Scientist: The target is a glutamine amidotransferase domain-containing protein from leotiomyceta, possibly just one domain of it.

Target sequence: MNLKTQQQPFRIAILECDTPLPQTKAKFHGYGGVFEFLLRAGAKALGRPDLVDPETGFEVSKWQVELEPDKYPDPDTIDAILITGSKHDSFADTPWINKLVDYTAMILSETKVRVIGVCFGHQIVGRALKAEVGRNPLGWEAAVNEVDLSPRGKELFGIDKLRIHQMHRDCVLFYPDGVEELGSSPVCKVQGMYSPKRLMTVQGHPEFNKEIMDEIVKTRHATGIFDDEAYNEHVKKVDLPHDGLIVSQAFWRFLLEK

Starting minibinder sequence: SSLVEQVFSPEEYERRVKNFLDYFKWWLENGLPLEEAKEFILEALKSMIRRHAKRNGYDVSEYDVEEMAKEVLRRLVRLLREEQ

Structure prediction before any mutation:
């Protein structure tokens, strides 16, 4: 029956906003699998199994909010949400995106559920907080790039500069009220947002590695999104060192804030 | 009174102006030529106005959106000049 005391795992709902390309899908079964892998690696690297055991300290549920927009987790059953990347324009006025924005706003205003947003998810959080999202006038920021961290960003990540995979052409245009800035790049003012015990977001992709980026860059070249010059430029940068694991550890420190 | 003043509360309008001024200055500080920065700010303003109008039930044409965006942009340019 019920035990007298039993530590429950940290419950994370991953809101899947897209389907990965075939090779990535075959390996991870969806972006939920990609982020579950990243979170487990971060819990291992954090080295605090007393706070979150990498194998038993958390559990993931996966919610296809693009494909099944009528199915969202009950806030009372979860401790955090993580909103994934997507090829879709986060500023679009489409029903499933607007619903995701409204759900995120409700989570932030009416619950104690914590929010992580990555790329598209970062932009959804921006919209939920009444910031604007728009097209980057300088085009794509892609492959491994450096983020100049704010003083708070340096504290949270424990490094002076963040090297992170980028794959976006839209940006949150300005920091909304009530968040702290995490950093900027030469082409993107808002590279991450933080509010203690509430939200942490990054514009970049801590979950991407060389293999995932190679598939994306090759596909966008083949379909004409990247011309030859852009493709050649990005493919040279997909294998650069990056700090995705450091970001995952920072995500865990955020999720565990008291 | 302008259509912008009918669509936005005074507090919301001033907050939007402040935020877009900071974004405009960001691009100029990063070396984007003024006329190119104005084009990008204009498109961002149109996008913001469309979303705000739809969310709040205002029936605005694309012509109205463009005229409102141009009005705000003119104010942003004036504010930049006053800071120099």

Colleague: All the structures and binding effects here come from a prediction model, and none from a laboratory measurement.

Scientist: How should the S47R mutant rank against the starting design in binding?

Colleague: Above it, by prediction, so it becomes the incumbent, our best design so far. Ser47, in the binder's third helix, has no lasting contact with the target. Arginine reaches across to lie against the target's Phe91, form a salt bridge with Glu132 and hydrogen-bond to the Val133 backbone. Its long stem and charged tip probably suit a spot where an aromatic ring sits beside an acid.

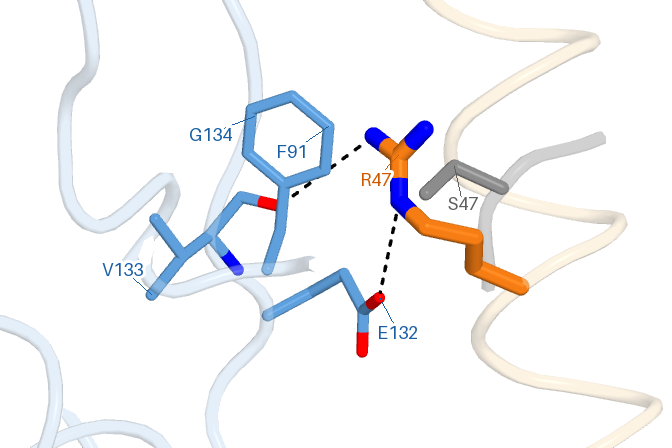
S47R beside the target's Phe91, Glu132 and Val133, with the old side chain gray, the new one orange and target residues blue. Here and below, any dashes link polar atoms that lie close in one sampled model; the discussion ignores those that don't recur across predictions.

Scientist: What is the net effect of L32M on the incumbent's binding?

Colleague: A predicted net loss, so leucine stays. Leu32 sits in a binder loop and rests against the target's Pro137. With methionine, the complex has no dependable modelled arrangement. Branched leucine may fit the proline ring better than a more flexible chain, but that is only an inference.

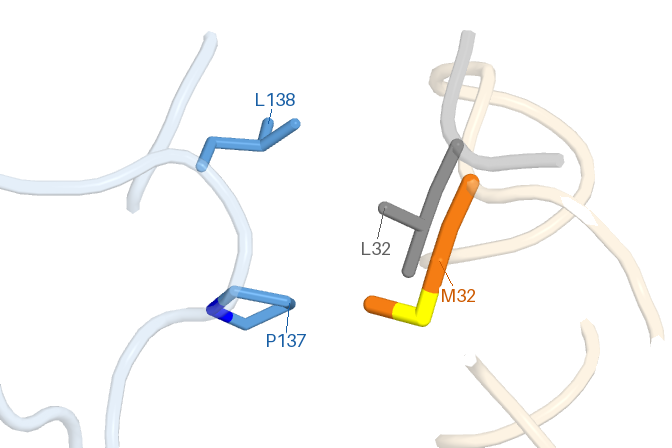
L32M near the target's Pro137 and Leu138.

Scientist: R47M: keep or toss?

Colleague: Toss; predicted binding worsens. Methionine still touches the target's Phe91, but the Glu132 salt bridge and the hydrogen bond to Val133 are gone. That suggests nonpolar contact supplies only part of what the binder's arginine offers.

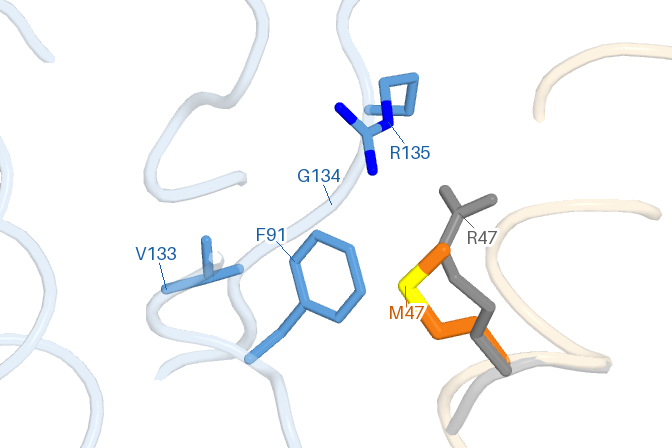
R47M with the target's Phe91, Val133 and Gly134, the old binder laid onto the new pose.

Scientist: Is W26E beneficial, detrimental or neutral?

Colleague: Detrimental in the predictions, so it is dropped. Trp26, in the binder's second helix, spreads over the target's Leu138 and the stretch from Pro186 to Lys189. Glutamate only grazes Lys189. A possible attraction to that lysine seems a poor trade for a broad ring on a largely nonpolar surface. Farther away, the binder's Arg47 loses its hydrogen bond to Val133, and Arg51 its salt bridge with Glu132.

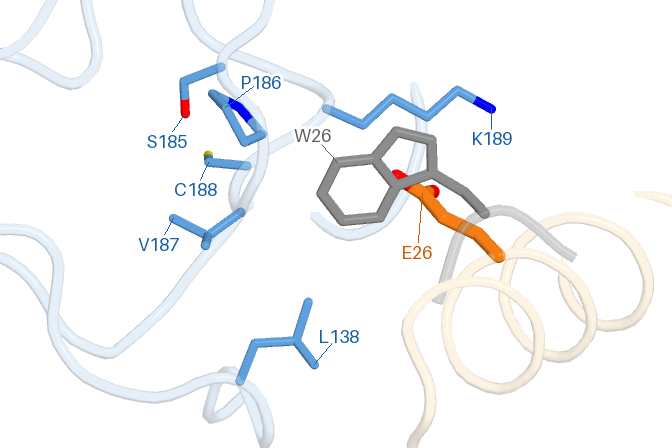
W26E beside the target's Leu138, Pro186, Val187, Cys188 and Lys189.

Scientist: Verdict on R47G?

Colleague: Strongly detrimental to predicted binding, and arginine stays. Glycine has no side chain to reach the target's Phe91, Glu132 or Val133, and the model cannot place the binder with confidence. Glycine also tends to destabilize helices, which may add to the cost.

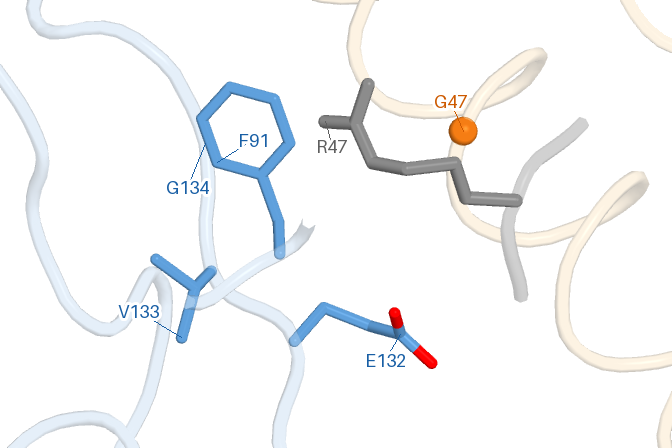
R47G with the target's Phe91, Glu132, Val133 and Gly134.

Scientist: Where does R51Q rank against the incumbent?

Colleague: Far below it in predicted binding. Arg51, a turn along the binder's helix from Arg47, forms salt bridges with the target's Asp93 and Glu132 and hydrogen-bonds to the Phe91 backbone. The glutamine mutant has no reliable pose. Being shorter and neutral, glutamine presumably cannot tie those acids together. Arg51 does lie near the target's Arg127, but removing that like-charge pairing evidently doesn't compensate.

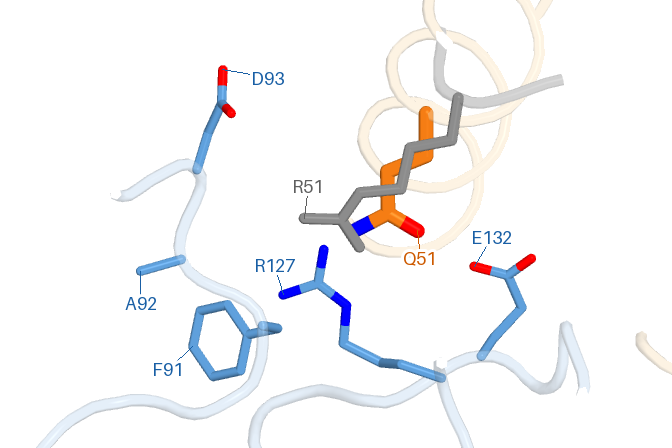
R51Q among the target's Phe91, Asp93, Arg127 and Glu132.

Scientist: What is the net effect of R15E+R47K+R51K?

Colleague: A large predicted loss, with no trustworthy placement of the binder, so none is kept. Arg15, in the binder's second helix, pairs with the target's Asp177, and glutamate would put acid against acid. The lysines retain the charge of Arg47 and Arg51 but lack arginine's flat tip, which can donate hydrogen bonds in several directions. Any of these swaps could be responsible.

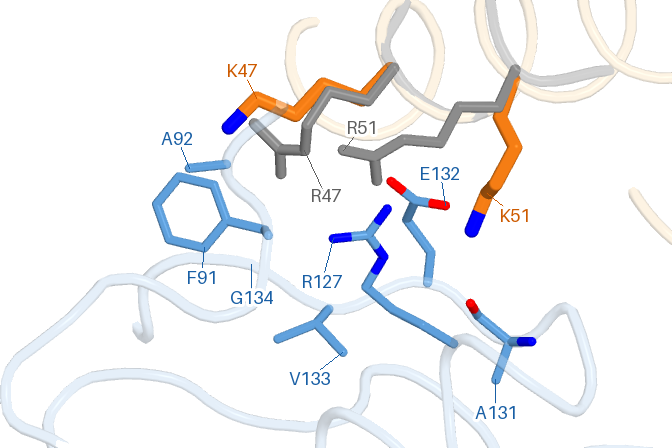
R47K and R51K near the target's Phe91, Arg127, Glu132 and Val133, the mutant laid onto the earlier design's pose.

Scientist: Keep or toss A44F?

Colleague: Keep; modelled binding improves, and this is the new incumbent. Ala44, in the binder's third helix, only brushes the target's Glu132 and Leu173. Phenylalanine settles against both, and against Val133 and Gly134 too. It probably fills space that alanine leaves empty, since a glycine on the target lets a ring come close to the backbone. The binder's Trp26 slips off Leu138 and Val187, while Trp27 picks up Leu138.

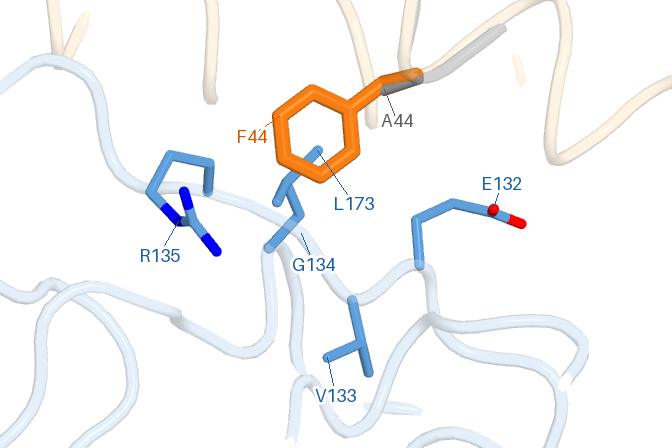
A44F beside the target's Glu132, Val133, Gly134 and Leu173.

Scientist: Which label fits M48Y: beneficial, detrimental or neutral?

Colleague: Beneficial, by a large predicted margin, so it joins Arg47 and Phe44 in the incumbent. Met48, on the same face of that binder helix, lies against the target's Glu132. Tyrosine keeps that contact and extends to Phe174. The binder's Arg16 also moves from Lys130 and Glu132 to Phe174 and a salt bridge with Asp177, and its Phe20 regains Phe174. The gain may come from both the ring and this rearrangement around it.

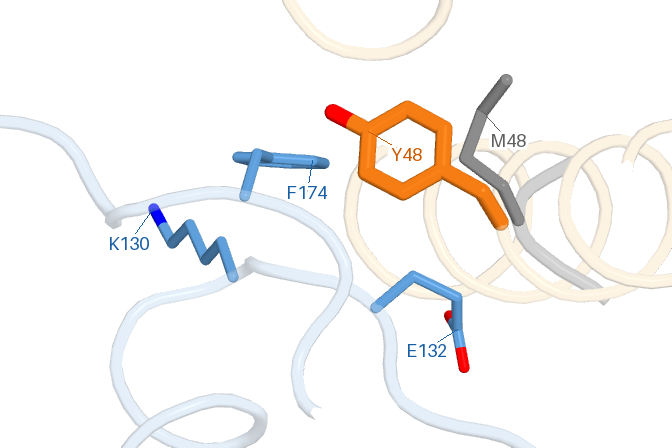
M48Y with the target's Lys130, Glu132 and Phe174.

Scientist: And the verdict on Y23I?

Colleague: About neutral for predicted binding, so the incumbent keeps tyrosine. Tyr23, in the binder's second helix, touches the target's Cys171, Leu173 and Lys189 and hydrogen-bonds to the Lys189 backbone. Isoleucine gives up that bond and Cys171 but still meets Leu173 and Lys189. Nonpolar contact may be enough here, although a new hydrogen bond from the binder's Tyr48 to the target's Lys130 backbone could be offsetting a loss.

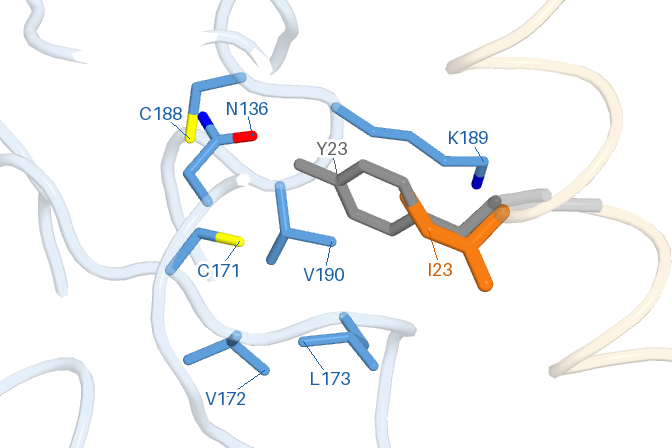
Y23I near the target's Cys171, Leu173 and Lys189.

Scientist: How does F20L+L32F+R51K compare with the incumbent?

Colleague: It falls far below in predicted binding and is discarded. The binder's Phe20 covers the target's Leu173 and Phe174, and leucine is smaller. Leu32 meets the target's Pro137, where phenylalanine is bulkier. Lysine replaces the arginine that links the target's Phe91, Asp93 and Glu132. No convincing pose emerges, so I can't divide the blame. Both mutants carrying R51K fare badly, which is suggestive, but neither isolates it.

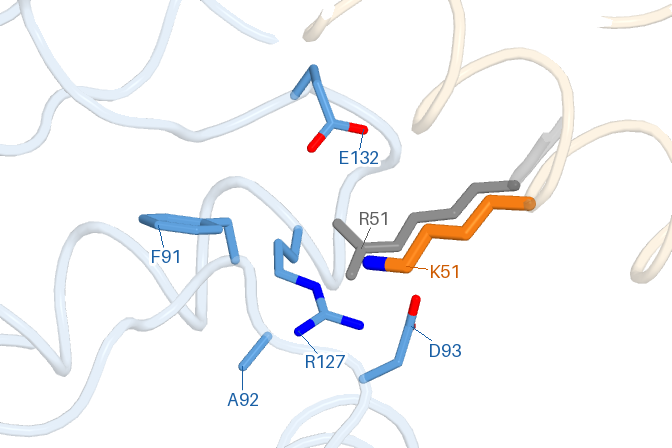
R51K near the target's Phe91, Asp93, Arg127 and Glu132, the mutant laid onto the earlier design's pose.

Scientist: What is the net effect of going back to serine with R47S?

Colleague: A net loss in computed binding, so Arg47 remains. In this incumbent, the arginine lies against the target's Phe91 and Glu132 and hydrogen-bonds to the Val133 backbone. Serine manages a hydrogen bond to Glu132 but reaches neither of the others. Arginine's reach apparently still matters with Phe44 and Tyr48 in place.

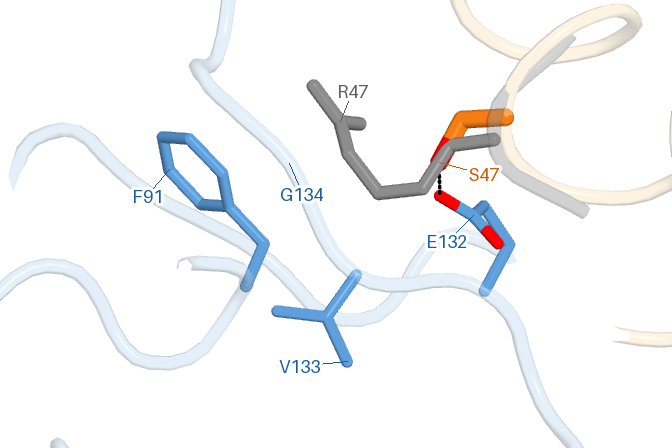
R47S with the target's Phe91, Glu132 and Val133.

Scientist: E62D: keep or toss?

Colleague: Either, as predicted binding is about unchanged; the incumbent stays as it is. Position 62 is in the binder's fourth helix, and neither acid makes a sustained contact with the target. Shortening the side chain while keeping its charge would be expected to matter little there.

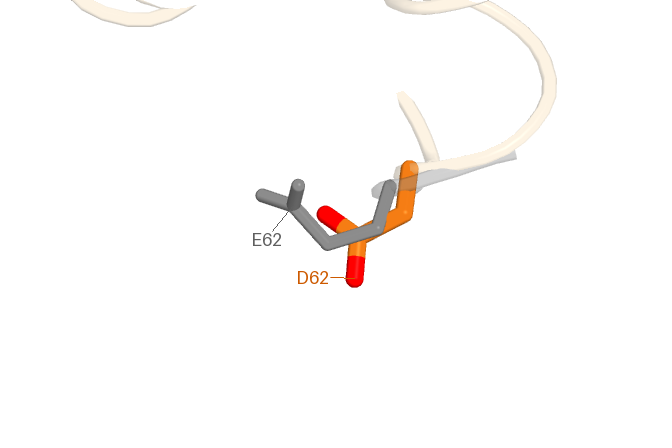
E62D, with no target residue close enough to be drawn.

Scientist: Would you call R47L beneficial, detrimental or neutral?

Colleague: Detrimental, and heavily so in the predictions, so it is dropped. Leucine touches the target's Glu132 but loses Phe91 and the Val133 hydrogen bond. The binder's Tyr23 and Trp27 also lose hydrogen bonds, to the target's Lys189 and Asn136. Placing a nonpolar group against an acid may be costly. Together with methionine, glycine and serine, this suggests the position needs both length and a tip that donates hydrogen bonds.

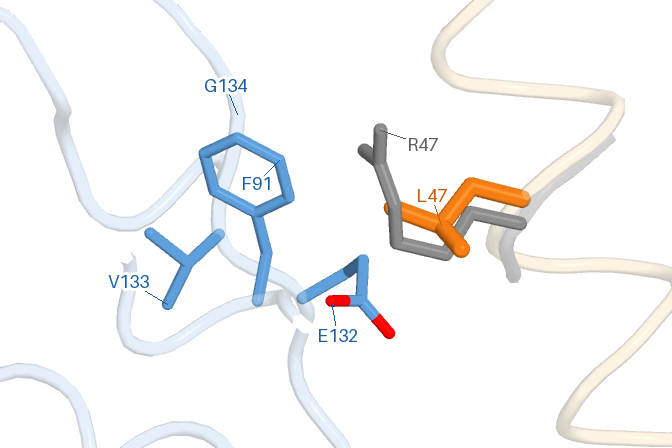
R47L beside the target's Phe91, Glu132 and Val133.

Scientist: Verdict on W27I+N30R+Y58F?

Colleague: Beneficial for predicted binding, and all are carried forward. In the binder's second helix, Ile27 keeps tryptophan's contacts with the target's Pro137 and Leu138 but gives up Leu173 and a hydrogen bond to Asn136. Asn30 touches the target's Leu138 and Pro186; arginine stays on Leu138 and hydrogen-bonds to the Pro186 backbone. Position 58, in a binder loop, has no steady partner as tyrosine or phenylalanine. The binder's Tyr23 and Phe44 now reach Pro137, perhaps using room the tryptophan vacates. Since the swaps come together, none can take the credit alone.

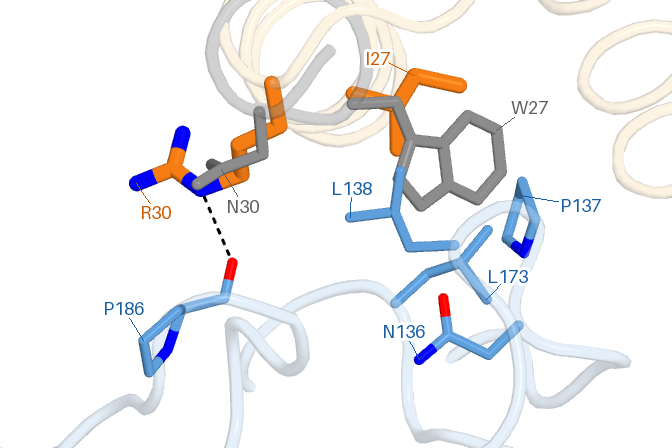
W27I and N30R near the target's Asn136, Pro137, Leu138, Leu173 and Pro186.

Scientist: Which design comes out best overall?

Colleague: That one, which carries W27I+N30R+A44F+S47R+M48Y+Y58F. It is predicted to bind far better than the starting design, with a confidently modelled interface.

Final sequence: SSLVEQVFSPEEYERRVKNFLDYFKWILERGLPLEEAKEFILEFLKRYIRRHAKRNGFDVSEYDVEEMAKEVLRRLVRLLREEQ

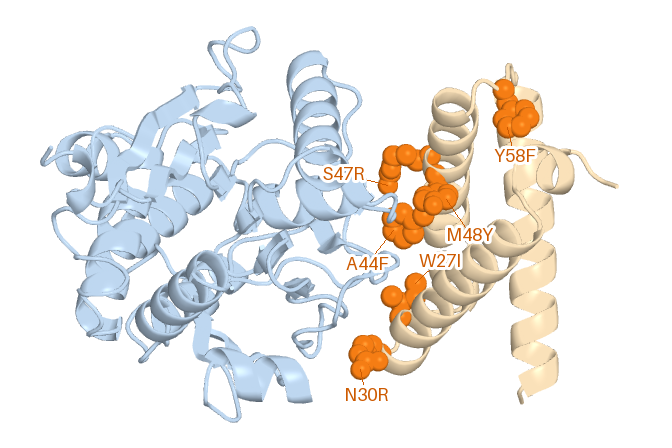
The whole final complex, with the target pale blue, the binder pale orange and side chains that differ from the start as orange spheres.

Scientist: So what does this target want from a binder?

Colleague: The predictions favor arginines at binder positions 47 and 51, facing the target's acidic Asp93 and Glu132 and hydrogen-bonding to the backbone at Val133 and Phe91. Beside them, they favor aromatic rings: Phe44 across the target's Glu132, Gly134, Pro137 and Leu173, and Tyr48, which ends up along Lys130 to Glu132.

The binder's second helix supplies much of the remaining contact. The predictions prefer tryptophan to glutamate at 26 and accept tyrosine or isoleucine at 23. In the best design, Phe20 meets the target's Phe174, Ile27 and Arg30 cover its Pro137 and Leu138 patch, and Arg15 and Arg16 pair with its Asp177, though no single swap tests those choices.

The predictions argue against short or purely nonpolar side chains at binder position 47, glutamine at 51 and methionine for Leu32. Lysine is a doubtful substitute at 47 or 51, having appeared only in combinations, and a conservative swap away from the interface, like E62D, is expected to do little.